A nanobody against a Rieske protein, mutation by mutation

A negatively charged glutamate sits on a loop of the target, a Rieske (2Fe-2S) protein from Flavobacteriaceae, at a site that also offers several hydrophobic isoleucines and valines. The binder facing this site is a nanobody of 126 residues. All the structures and binding effects described here are computed predictions, and none has been measured in a laboratory.

Target sequence: MNFRFQLNLNLPEYNDLQFPGNSYATYNHGVRGVVIYNINNQQYAAFELSDPNHPPSSCSGMTVNGVIASCGCDDNEYNVITGELVDGEGEYTMQPYRVQRSGDLLEVFN

Starting nanobody: QVQLVESGGGLVQPGGSLRLSCAASGSIFSFFIMGWYRQAPGKQRELVAHILSNGIKLYADSVKGRFTISRDNAKNTVYLQMNSLKPEDTAVYYCNEQRLPPSGPVSSGPEFHKSWGQGTQVTVSS

Predicted starting complex, target first:
Amino acid sequence: MNFRFQLNLNLPEYNDLQFPGNSYATYNHGVRGVVIYNINNQQYAAFELSDPNHPPSSCSGMTVNGVIASCGCDDNEYNVITGELVDGEGEYTMQPYRVQRSGDLLEVFN
Amino acid sequence: QVQLVESGGGLVQPGGSLRLSCAASGSIFSFFIMGWYRQAPGKQRELVAHILSNGIKLYADSVKGRFTISRDNAKNTVYLQMNSLKPEDTAVYYCNEQRLPPSGPVSSGPEFHKSWGQGTQVTVSS
């Protein structure tokens, strides 16, 4: 699915995302949401929150706590920095999105 | 080109402790992630712990509270302190480093450049 959206990092709701080491999750985009992690204010990681190892369902949208994304269907947990499975079972890592920063504007797209 | 050399593996009784070391030859100041993975016979390699350049540490749930990852930048070395060892911790443990790609206008997610050590055997007798 093709998408593109933008975040204005000056808005209060994105305040945590201005600091390296913090993540931000939005459920208004992607298949089941998008998590964005600030690496160093120049580079970011972004991933789809649909559990890559679970068929799409009402419970397969993952929730984020710190840098861990957790599936509601099972015990799968993922590192939102690398997309790797930390606990649970599965062959696949989280699906990545591209991120571009221009000034205070962050663009996320596939 | 970075070489990673693991040491500290061995045979230990359940409940025992081991400390693994991963010495990096060359500069490690550009590493984004240093970490430990393990692979038991017949299983996929799995993440054990990461330590990021900013000090964030991540652990698999199976080792939380028992294992501690740490880093000594002066020695270019990463450690894994393993306490309260269980038979299910038996595996070959691999040190791993991941580097950020060169900066560009677009970040492409998890396309870190990765290097692996040759592994060290940990055996916890039942």

That glutamate is target Glu84, and in the starting model it forms a hydrogen bond with binder Tyr37 in the framework, the scaffold that supports the variable loops. In loop CDR1, binder Phe32 rests on target Ile39 and Ile81. In CDR2, binder His50 hydrogen-bonds to target Asn79, while the long CDR3 reaches the strand around target Val99. Mutations always refer to the binder. Each round starts from the best design so far, called the working design.

Round 1 tries Leu100Phe/Val106Tyr/Ser108His/Lys114Arg, all in CDR3. Leu100 lies against target Ile39, and Val106 against target Arg98, Gln100 and Phe109. Ser108 only grazes target Pro96, as Lys114 does target Glu84. Predicted binding deteriorates sharply versus the working design. The variant cannot be placed reliably on the target. The larger rings may crowd the loop, but no single mutation can be blamed.

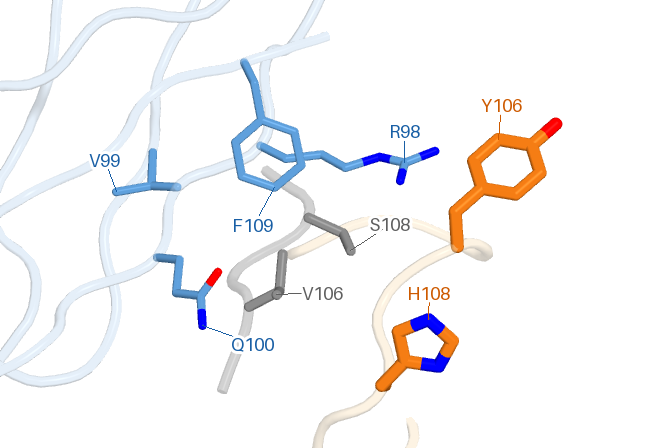
Val106Tyr and Ser108His are overlaid on the earlier pose, with old side chains gray, new ones orange, and target Arg98, Val99, Gln100 and Phe109 blue. The close-ups each come from a single predicted structure, whose polar contacts are dashed; some don't hold up in repeat predictions, and the text doesn't count them.

Round 2 makes Ile33Tyr/Ile56Leu. Ile33 in CDR1 brushes target Thr82, and Ile56 in CDR2 rests on target Gly21. The prediction is much weaker binding than the working design's. No dependable arrangement of the complex emerges, so contacts cannot explain the loss, though tyrosine may be too large or polar for position 33.

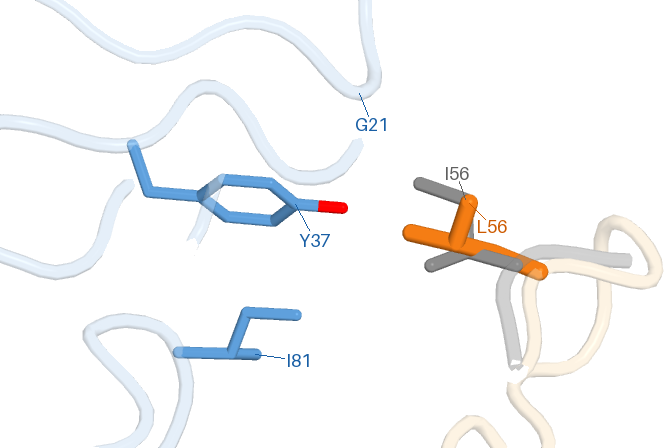
Ile56Leu is overlaid on the earlier pose near target Gly21, Tyr37 and Ile81.

Round 3 tests Ser103Pro, at a CDR3 serine in light contact with target Gln42 and Gln43. When it enters the working design, predicted binding improves, and the mutation is kept. Proline touches the same glutamines just as lightly, while binder Leu47 in the framework gains contact with target Val86. Proline restricts the backbone, so the likely benefit is a loop held in a suitable shape.

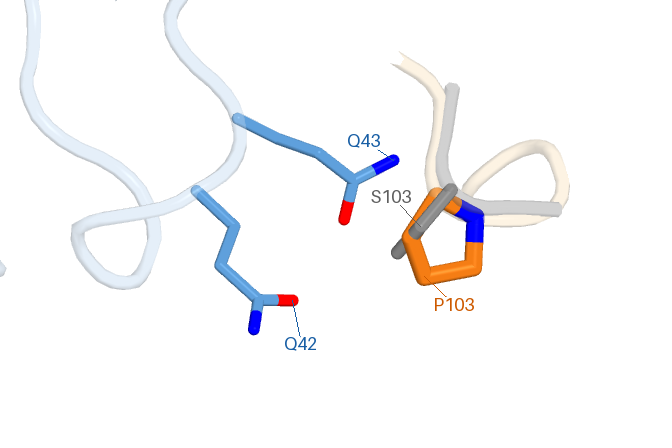
Ser103Pro is shown beside target Gln42 and Gln43.

Round 4 pairs His50Lys/Pro110Gly. His50 supplies the hydrogen bond to target Asn79, and Pro110 in CDR3 now skims target Thr82. The computed effect on binding, judged against the working design, is a large reduction. The variant's position is uncertain. Lysine may fail to reproduce the histidine's bonding geometry, and glycine may loosen CDR3.

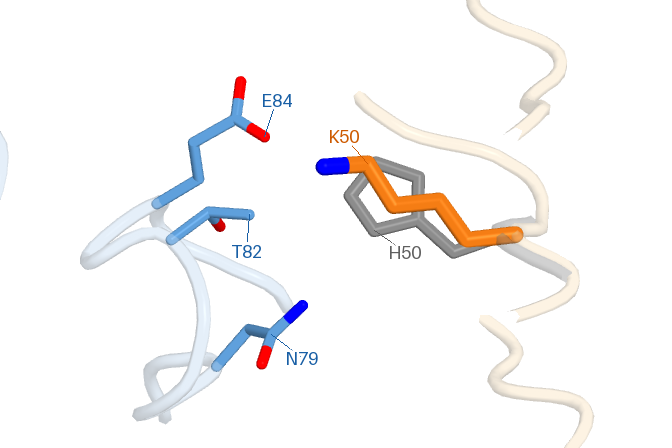
His50Lys is overlaid on the earlier pose near target Asn79, Thr82 and Glu84.

Round 5 introduces Phe32Asn/Pro105Phe. Phe32 covers target Ile39 and Ile81, whereas Pro105 in CDR3 has only glancing contact with target Val99, Gln100 and Arg101. Modelled binding falls far below that of the working design, with no trustworthy placement. A small polar amide is probably a poor cover for the isoleucines, although losing the proline could also matter.

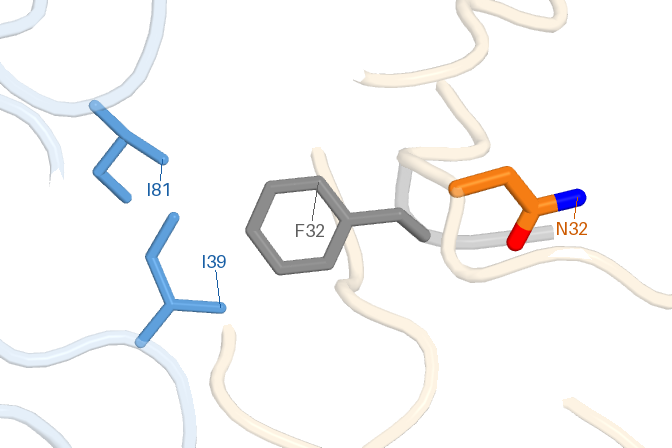
Phe32Asn is shown with target Ile39 and Ile81.

Round 6 combines Ile56Thr/Gln98Lys/Ser108Val/Gly109Ile. Ile56 now only brushes target Tyr37 and Val67. In CDR3, Gln98 grazes target Thr82 and Glu84, Ser108 grazes target Arg98, and Gly109 has no lasting contact. The prediction is improved binding, and all four mutations join the working design.

Binder Lys98 forms a salt bridge, a pairing of opposite charges, with target Glu84. Binder Val108 lies against target Arg98, whose long carbon chain can support a nonpolar neighbor, and binder Ile109 meets target Ile39 and Ala45. Binder Thr56 makes no stable contact, and nearby Leu58 trades target Val67 for target Ile68 and Val86. Charge pairing and added hydrophobic contact plausibly both help, but their shares cannot be separated.

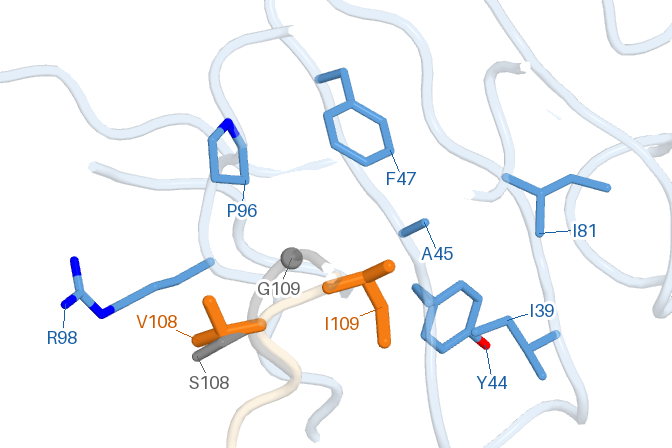
Gly109Ile and Ser108Val are shown among target residues including Ile39, Ala45, Pro96 and Arg98.

Round 7 makes Pro101Leu/Ser107Ala in CDR3. Pro101 hydrogen-bonds through its backbone to target Gln43. Ser107 sits against target Gln43 and Tyr44, bonds to the latter's backbone, and shares a backbone-to-backbone hydrogen bond with target Val99. With these mutations in the working design, predicted binding improves, so both are carried forward.

Binder Leu101 retains the backbone bond. Binder Ala107 and Val106 let go of the target, but binder Val108 takes over the bond to target Val99 and reaches target Phe109, while binder Ile109 gains target Pro96. The loop appears to slide along the strand, perhaps seating its hydrophobic side chains better. A well-connected residue can be replaceable when a neighbor assumes its role.

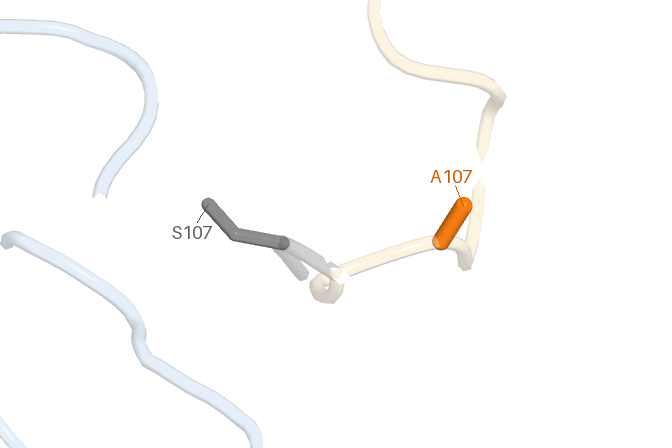
Ser107Ala is shown with the old binder overlaid on the new pose.

Round 8 tries Pro110Leu/Phe112Tyr in CDR3. Pro110 now nestles against target Ile39, Tyr44 and Ala45, and Phe112 skims target Ile39, Ile81 and Thr82. The predicted effect is a reduction in binding, and the pair is dropped. Binder Tyr112 gains a hydrogen bond to the backbone of target Ile81, and binder His50 gains one to target Glu84. However, binder Leu110 lacks the contact with target Tyr44, and binder Val108 loses target Arg98 and Phe109. The new bonds apparently do not repay the disturbed packing.

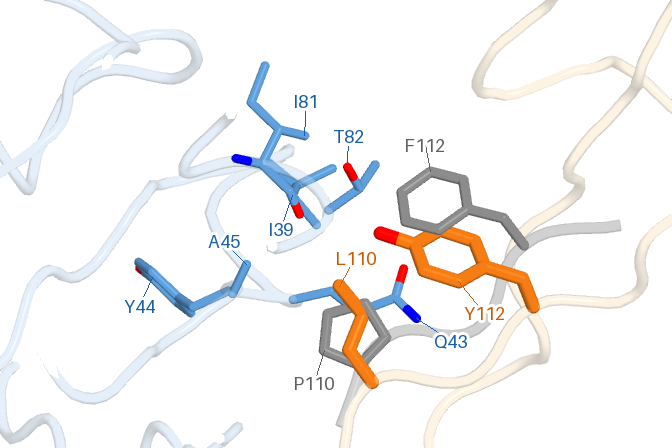
Pro110Leu and Phe112Tyr are shown with target Ile39, Gln43, Tyr44, Ala45, Ile81 and Thr82.

Round 9 introduces Phe31Tyr/His50Tyr. Phe31 in CDR1 leans on target Ile39, and His50 still bonds to target Asn79. Computed binding deteriorates greatly versus the working design, and the complex has no reliable geometry. Both replacements of His50 accompany large losses, suggesting that its compact polar ring suits this spot, though neither is tested alone.

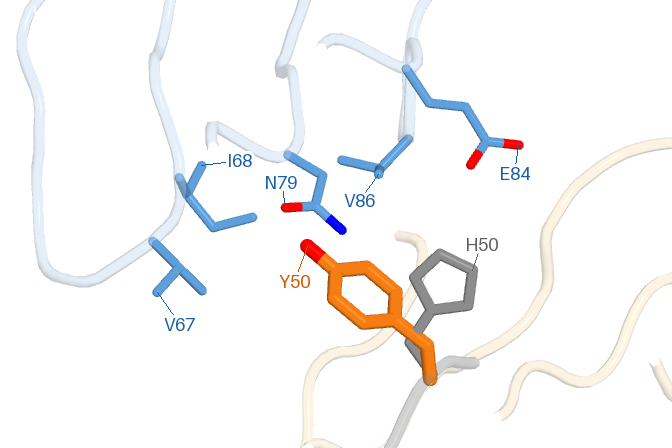
His50Tyr is overlaid on the earlier pose near target Val67, Ile68, Asn79, Glu84 and Val86.

Round 10 makes Leu52Val/Leu58Ile in CDR2. Leu52 presses on target Ile81, and Leu58 on target Val67, Ile68 and Asn79. The prediction is stronger binding, and both mutations enter the working design. Binder Val52 only grazes target Tyr37 and Ile81, while binder Ile58 exchanges target Ile68 for Val86 and keeps the other contacts. Binder His50 adds a hydrogen bond to target Glu84, and binder Lys98 settles against target Thr82. Trimming one side chain and moving the branch in another may let the neighboring polar groups fit better.

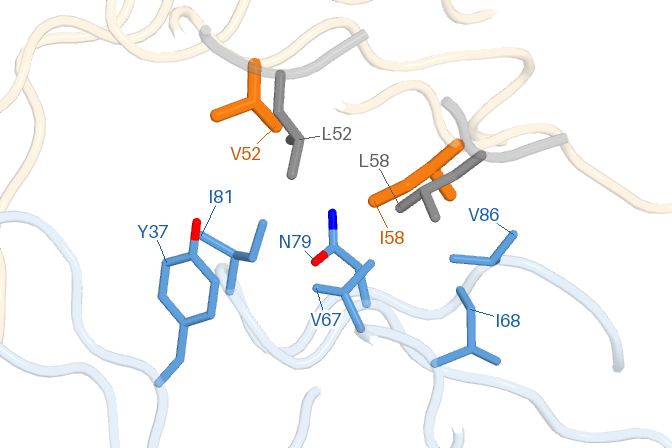
Leu58Ile and Leu52Val are shown with target Tyr37, Val67, Ile68, Asn79, Ile81 and Val86.

Round 11 changes CDR3 with Leu100Thr/Val108Trp/Ile109Trp/Pro110Thr. Leu100 touches target Ile39 and Gln43, and Val108 holds target Arg98, Val99 and Phe109. Ile109 lies along target Pro96, Tyr97 and Arg98, and Pro110 against target Ile39, Tyr44 and Ala45. When this set enters the working design, predicted binding is greatly weakened.

The nanobody shifts. Its Thr100 hydrogen-bonds to target Gln43, its Trp108 and Trp109 meet only target Ala45 and Pro96 respectively, and its Thr110 has no lasting partner. Outside CDR3, contacts are lost at target Ile81, Glu84 and Val86. The tryptophans are probably too bulky, but the threonines may contribute.

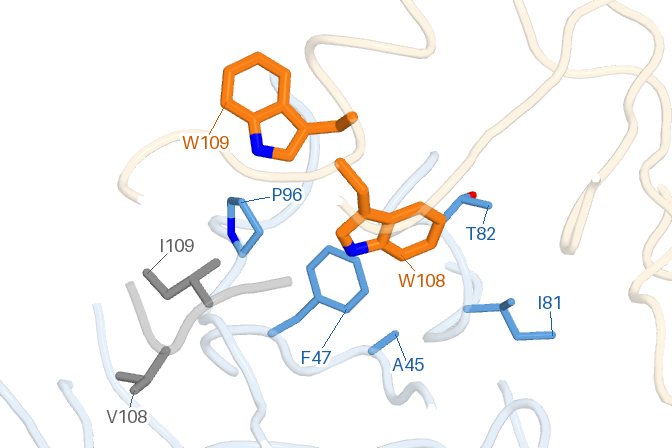
Val108Trp and Ile109Trp are shown near target Ala45, Phe47, Ile81, Thr82 and Pro96, with the old binder overlaid on the new pose.

Round 12 pairs Phe29Ser/Val106Pro, in CDR1 and CDR3, where neither residue currently holds the target. The predicted effect on binding is about neutral, and the working design stays. Neither new residue engages the target. Binder Phe31 replaces Phe32 on target Ile39 and Ile81, binder Tyr37 gains packing against target Glu84, and binder His50 loses its bond to target Asn79. These changes may roughly cancel.

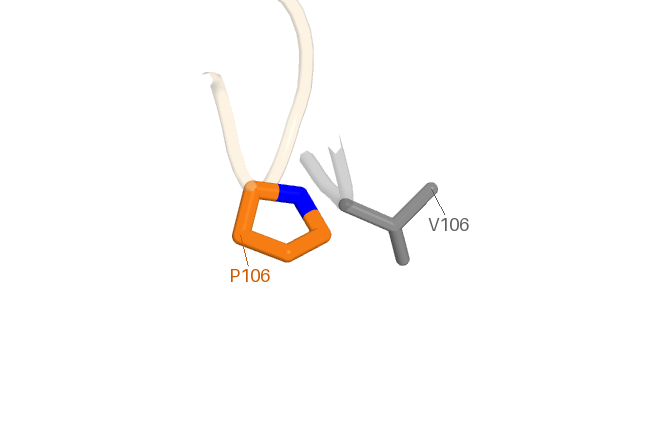
Val106Pro is shown with no target residue close enough to draw.

Round 13 tests Glu111Ala, at a CDR3 glutamate with no persistent target contact. Predicted binding deteriorates steeply versus the working design. Alanine makes no lasting contact either, yet the nanobody moves. Binder Phe32 leaves target Ile81 and gains target Gln43, binder Leu47 loses target Val86, and binder Ile58 loses target Val67, while new contacts form at target Thr82 and Glu84. Direct contacts at position 111 cannot explain this. The glutamate may support CDR3's shape or the binder's charge balance.

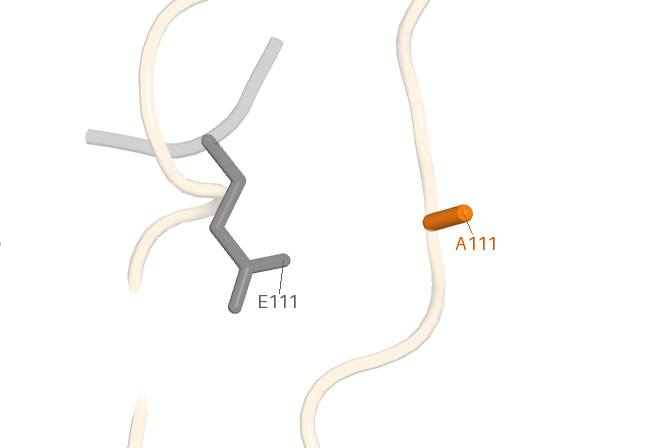
Glu111Ala is shown with the old binder overlaid on the new pose.

Round 14 takes Val106Pro alone, at a valine that has no steady partner on the target. The prediction is essentially unchanged binding, so the working design is retained. Proline also stays clear of the target, and binder Tyr37 gains packing against target Glu84. Position 106 seems to accept either residue.

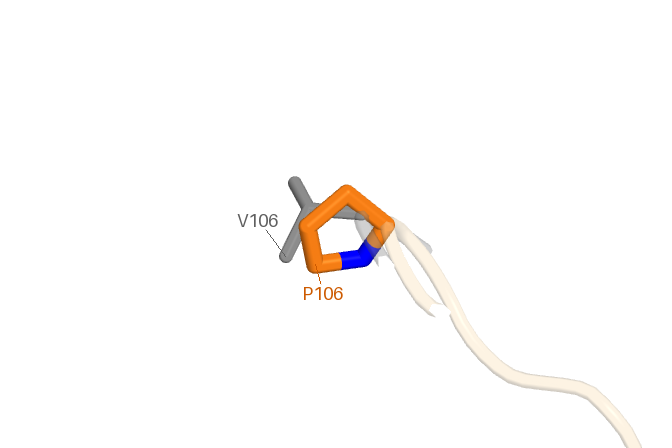
Val106Pro is shown in close-up, without target residues.

Round 15 combines Val106Pro/Glu111Ala, replacing two residues that lack stable target contacts. With both introduced into the working design, modelled binding is much weaker. Binder Pro106 brushes target Arg98 and Asn110, and the nanobody again shifts, losing contacts at target Asn79, Ile81 and Val86. Because each mutation has been tested separately, the loss can reasonably be assigned to Glu111Ala.

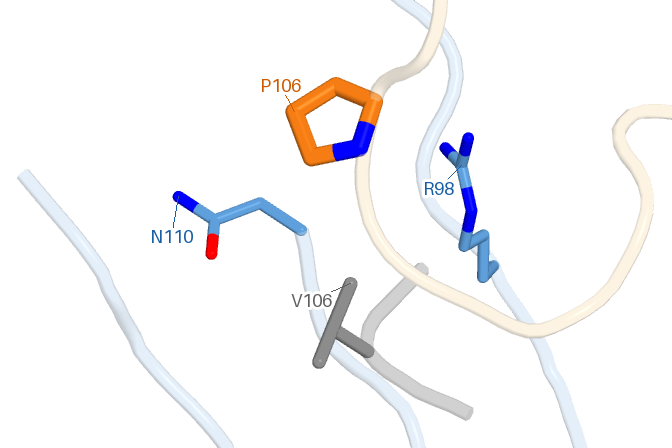
Val106Pro is shown near target Arg98 and Asn110, with the old binder overlaid on the new pose.

Round 16 tries Val52His/Tyr59Glu/Leu101Ile/Pro103Leu. In CDR2, Val52 lightly touches target Tyr37 and Ile81, as Tyr59 does target Val86 and Asp87. Leu101 bonds through its backbone to target Gln43, on which Pro103 also rests. The computed effect is a large reduction in binding, with no dependable placement. Glutamate could repel target Asp87, and losing Pro103 could undo the gain of round 3, but neither cause is isolated.

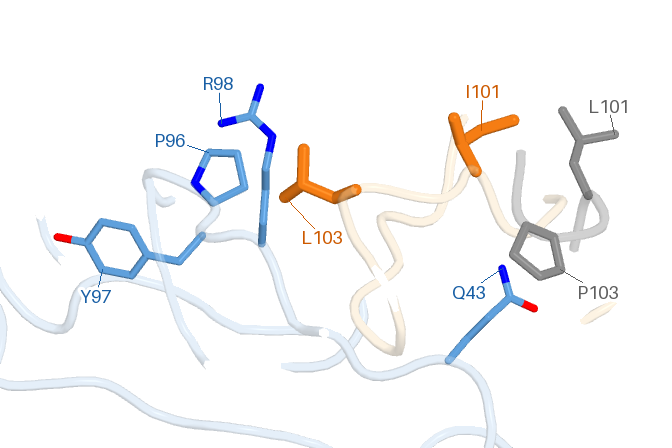
Pro103Leu and Leu101Ile are overlaid on the earlier pose near target Gln43, Pro96, Tyr97 and Arg98.

Round 17 tests Ile33Glu, at a CDR1 residue that skims target Ile81 and Thr82. Predicted binding drops far below the working design's, and the variant's position is unresolved. Putting a charge beside a hydrophobic surface is probably costly. Together with the tyrosine variant of round 2, this suggests a preference for a moderately sized nonpolar side chain.

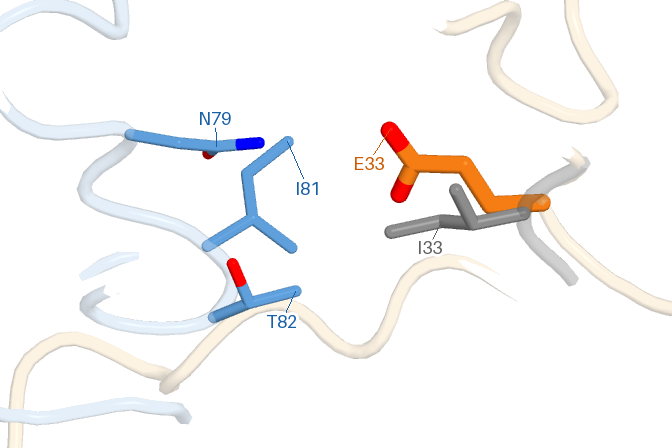
Ile33Glu is overlaid on the earlier pose near target Asn79, Ile81 and Thr82.

Round 18 makes Val52Leu/Ile58Tyr/Pro103His/Pro110Thr. Val52 grazes target Tyr37 and Ile81, and Ile58 fits against target Val67, Asn79 and Val86. Pro103 rests on target Gln43, and Pro110 on target Ile39, Tyr44 and Ala45. The prediction is far weaker binding than the working design's, with no reliable complex to inspect. Earlier designs accommodate leucine at 52, so the larger tyrosine and the lost prolines are likelier causes.

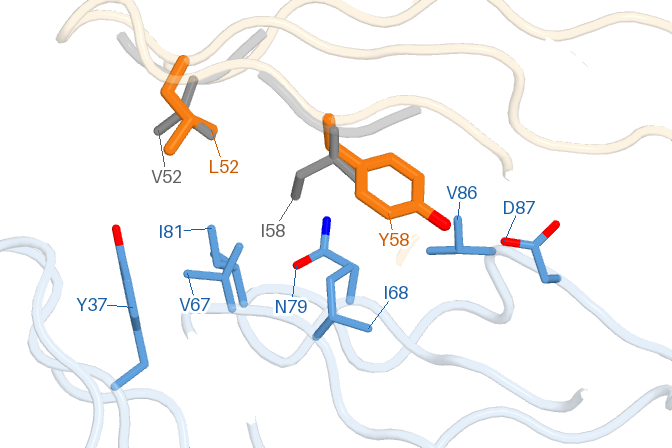
Ile58Tyr and Val52Leu are overlaid on the earlier pose near target residues including Val67, Asn79, Ile81 and Val86.

The best design overall is the one from round 10, carrying Leu52Val/Ile56Thr/Leu58Ile/Gln98Lys/Pro101Leu/Ser103Pro/Ser107Ala/Ser108Val/Gly109Ile. It is predicted to bind far better than the starting nanobody, and its interface is modelled with confidence.

Final nanobody: QVQLVESGGGLVQPGGSLRLSCAASGSIFSFFIMGWYRQAPGKQRELVAHIVSNGTKIYADSVKGRFTISRDNAKNTVYLQMNSLKPEDTAVYYCNEKRLLPPGPVAVIPEFHKSWGQGTQVTVSS

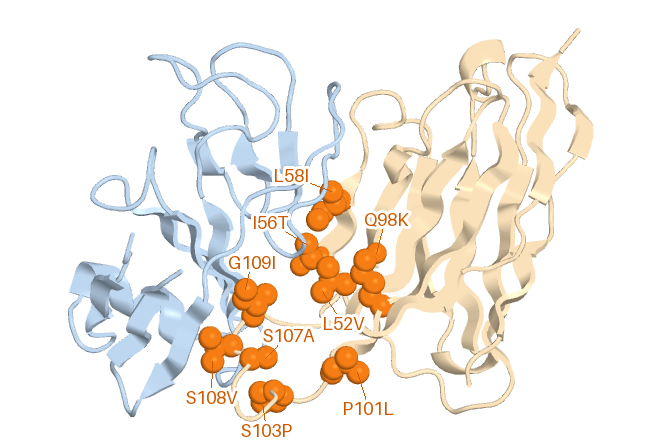
The whole final complex is shown with the target pale blue, the binder pale orange, and side chains that differ from the start as orange spheres.

The predictions favor a binder that surrounds target Glu84 with complementary groups: a positive lysine at 98 and hydrogen bonds from binder Tyr37 and His50, the latter also reaching target Asn79. Around this polar center they favor hydrophobic cover, with binder Phe32 on target Ile39 and Ile81, binder Leu100 on target Ile39, and binder Leu47 and Ile58 on target Val86. In CDR3 they favor compact branched side chains at 108 and 109, a backbone bond to target Val99, and prolines at 103 and 110. Of the retained mutations, only Ser103Pro shows its predicted benefit in isolation.

The predictions argue most directly against an acidic residue at binder position 33 and against trading binder Glu111 for alanine, although neither position makes much contact. With less certainty, because the mutations come in groups, they disfavor replacing binder Phe32, His50 or the prolines at 103 and 110, and putting large rings at 58, 108 or 109. In these models, the target is best matched by closely fitting nonpolar side chains, partners for its glutamate, and a CDR3 that keeps its shape.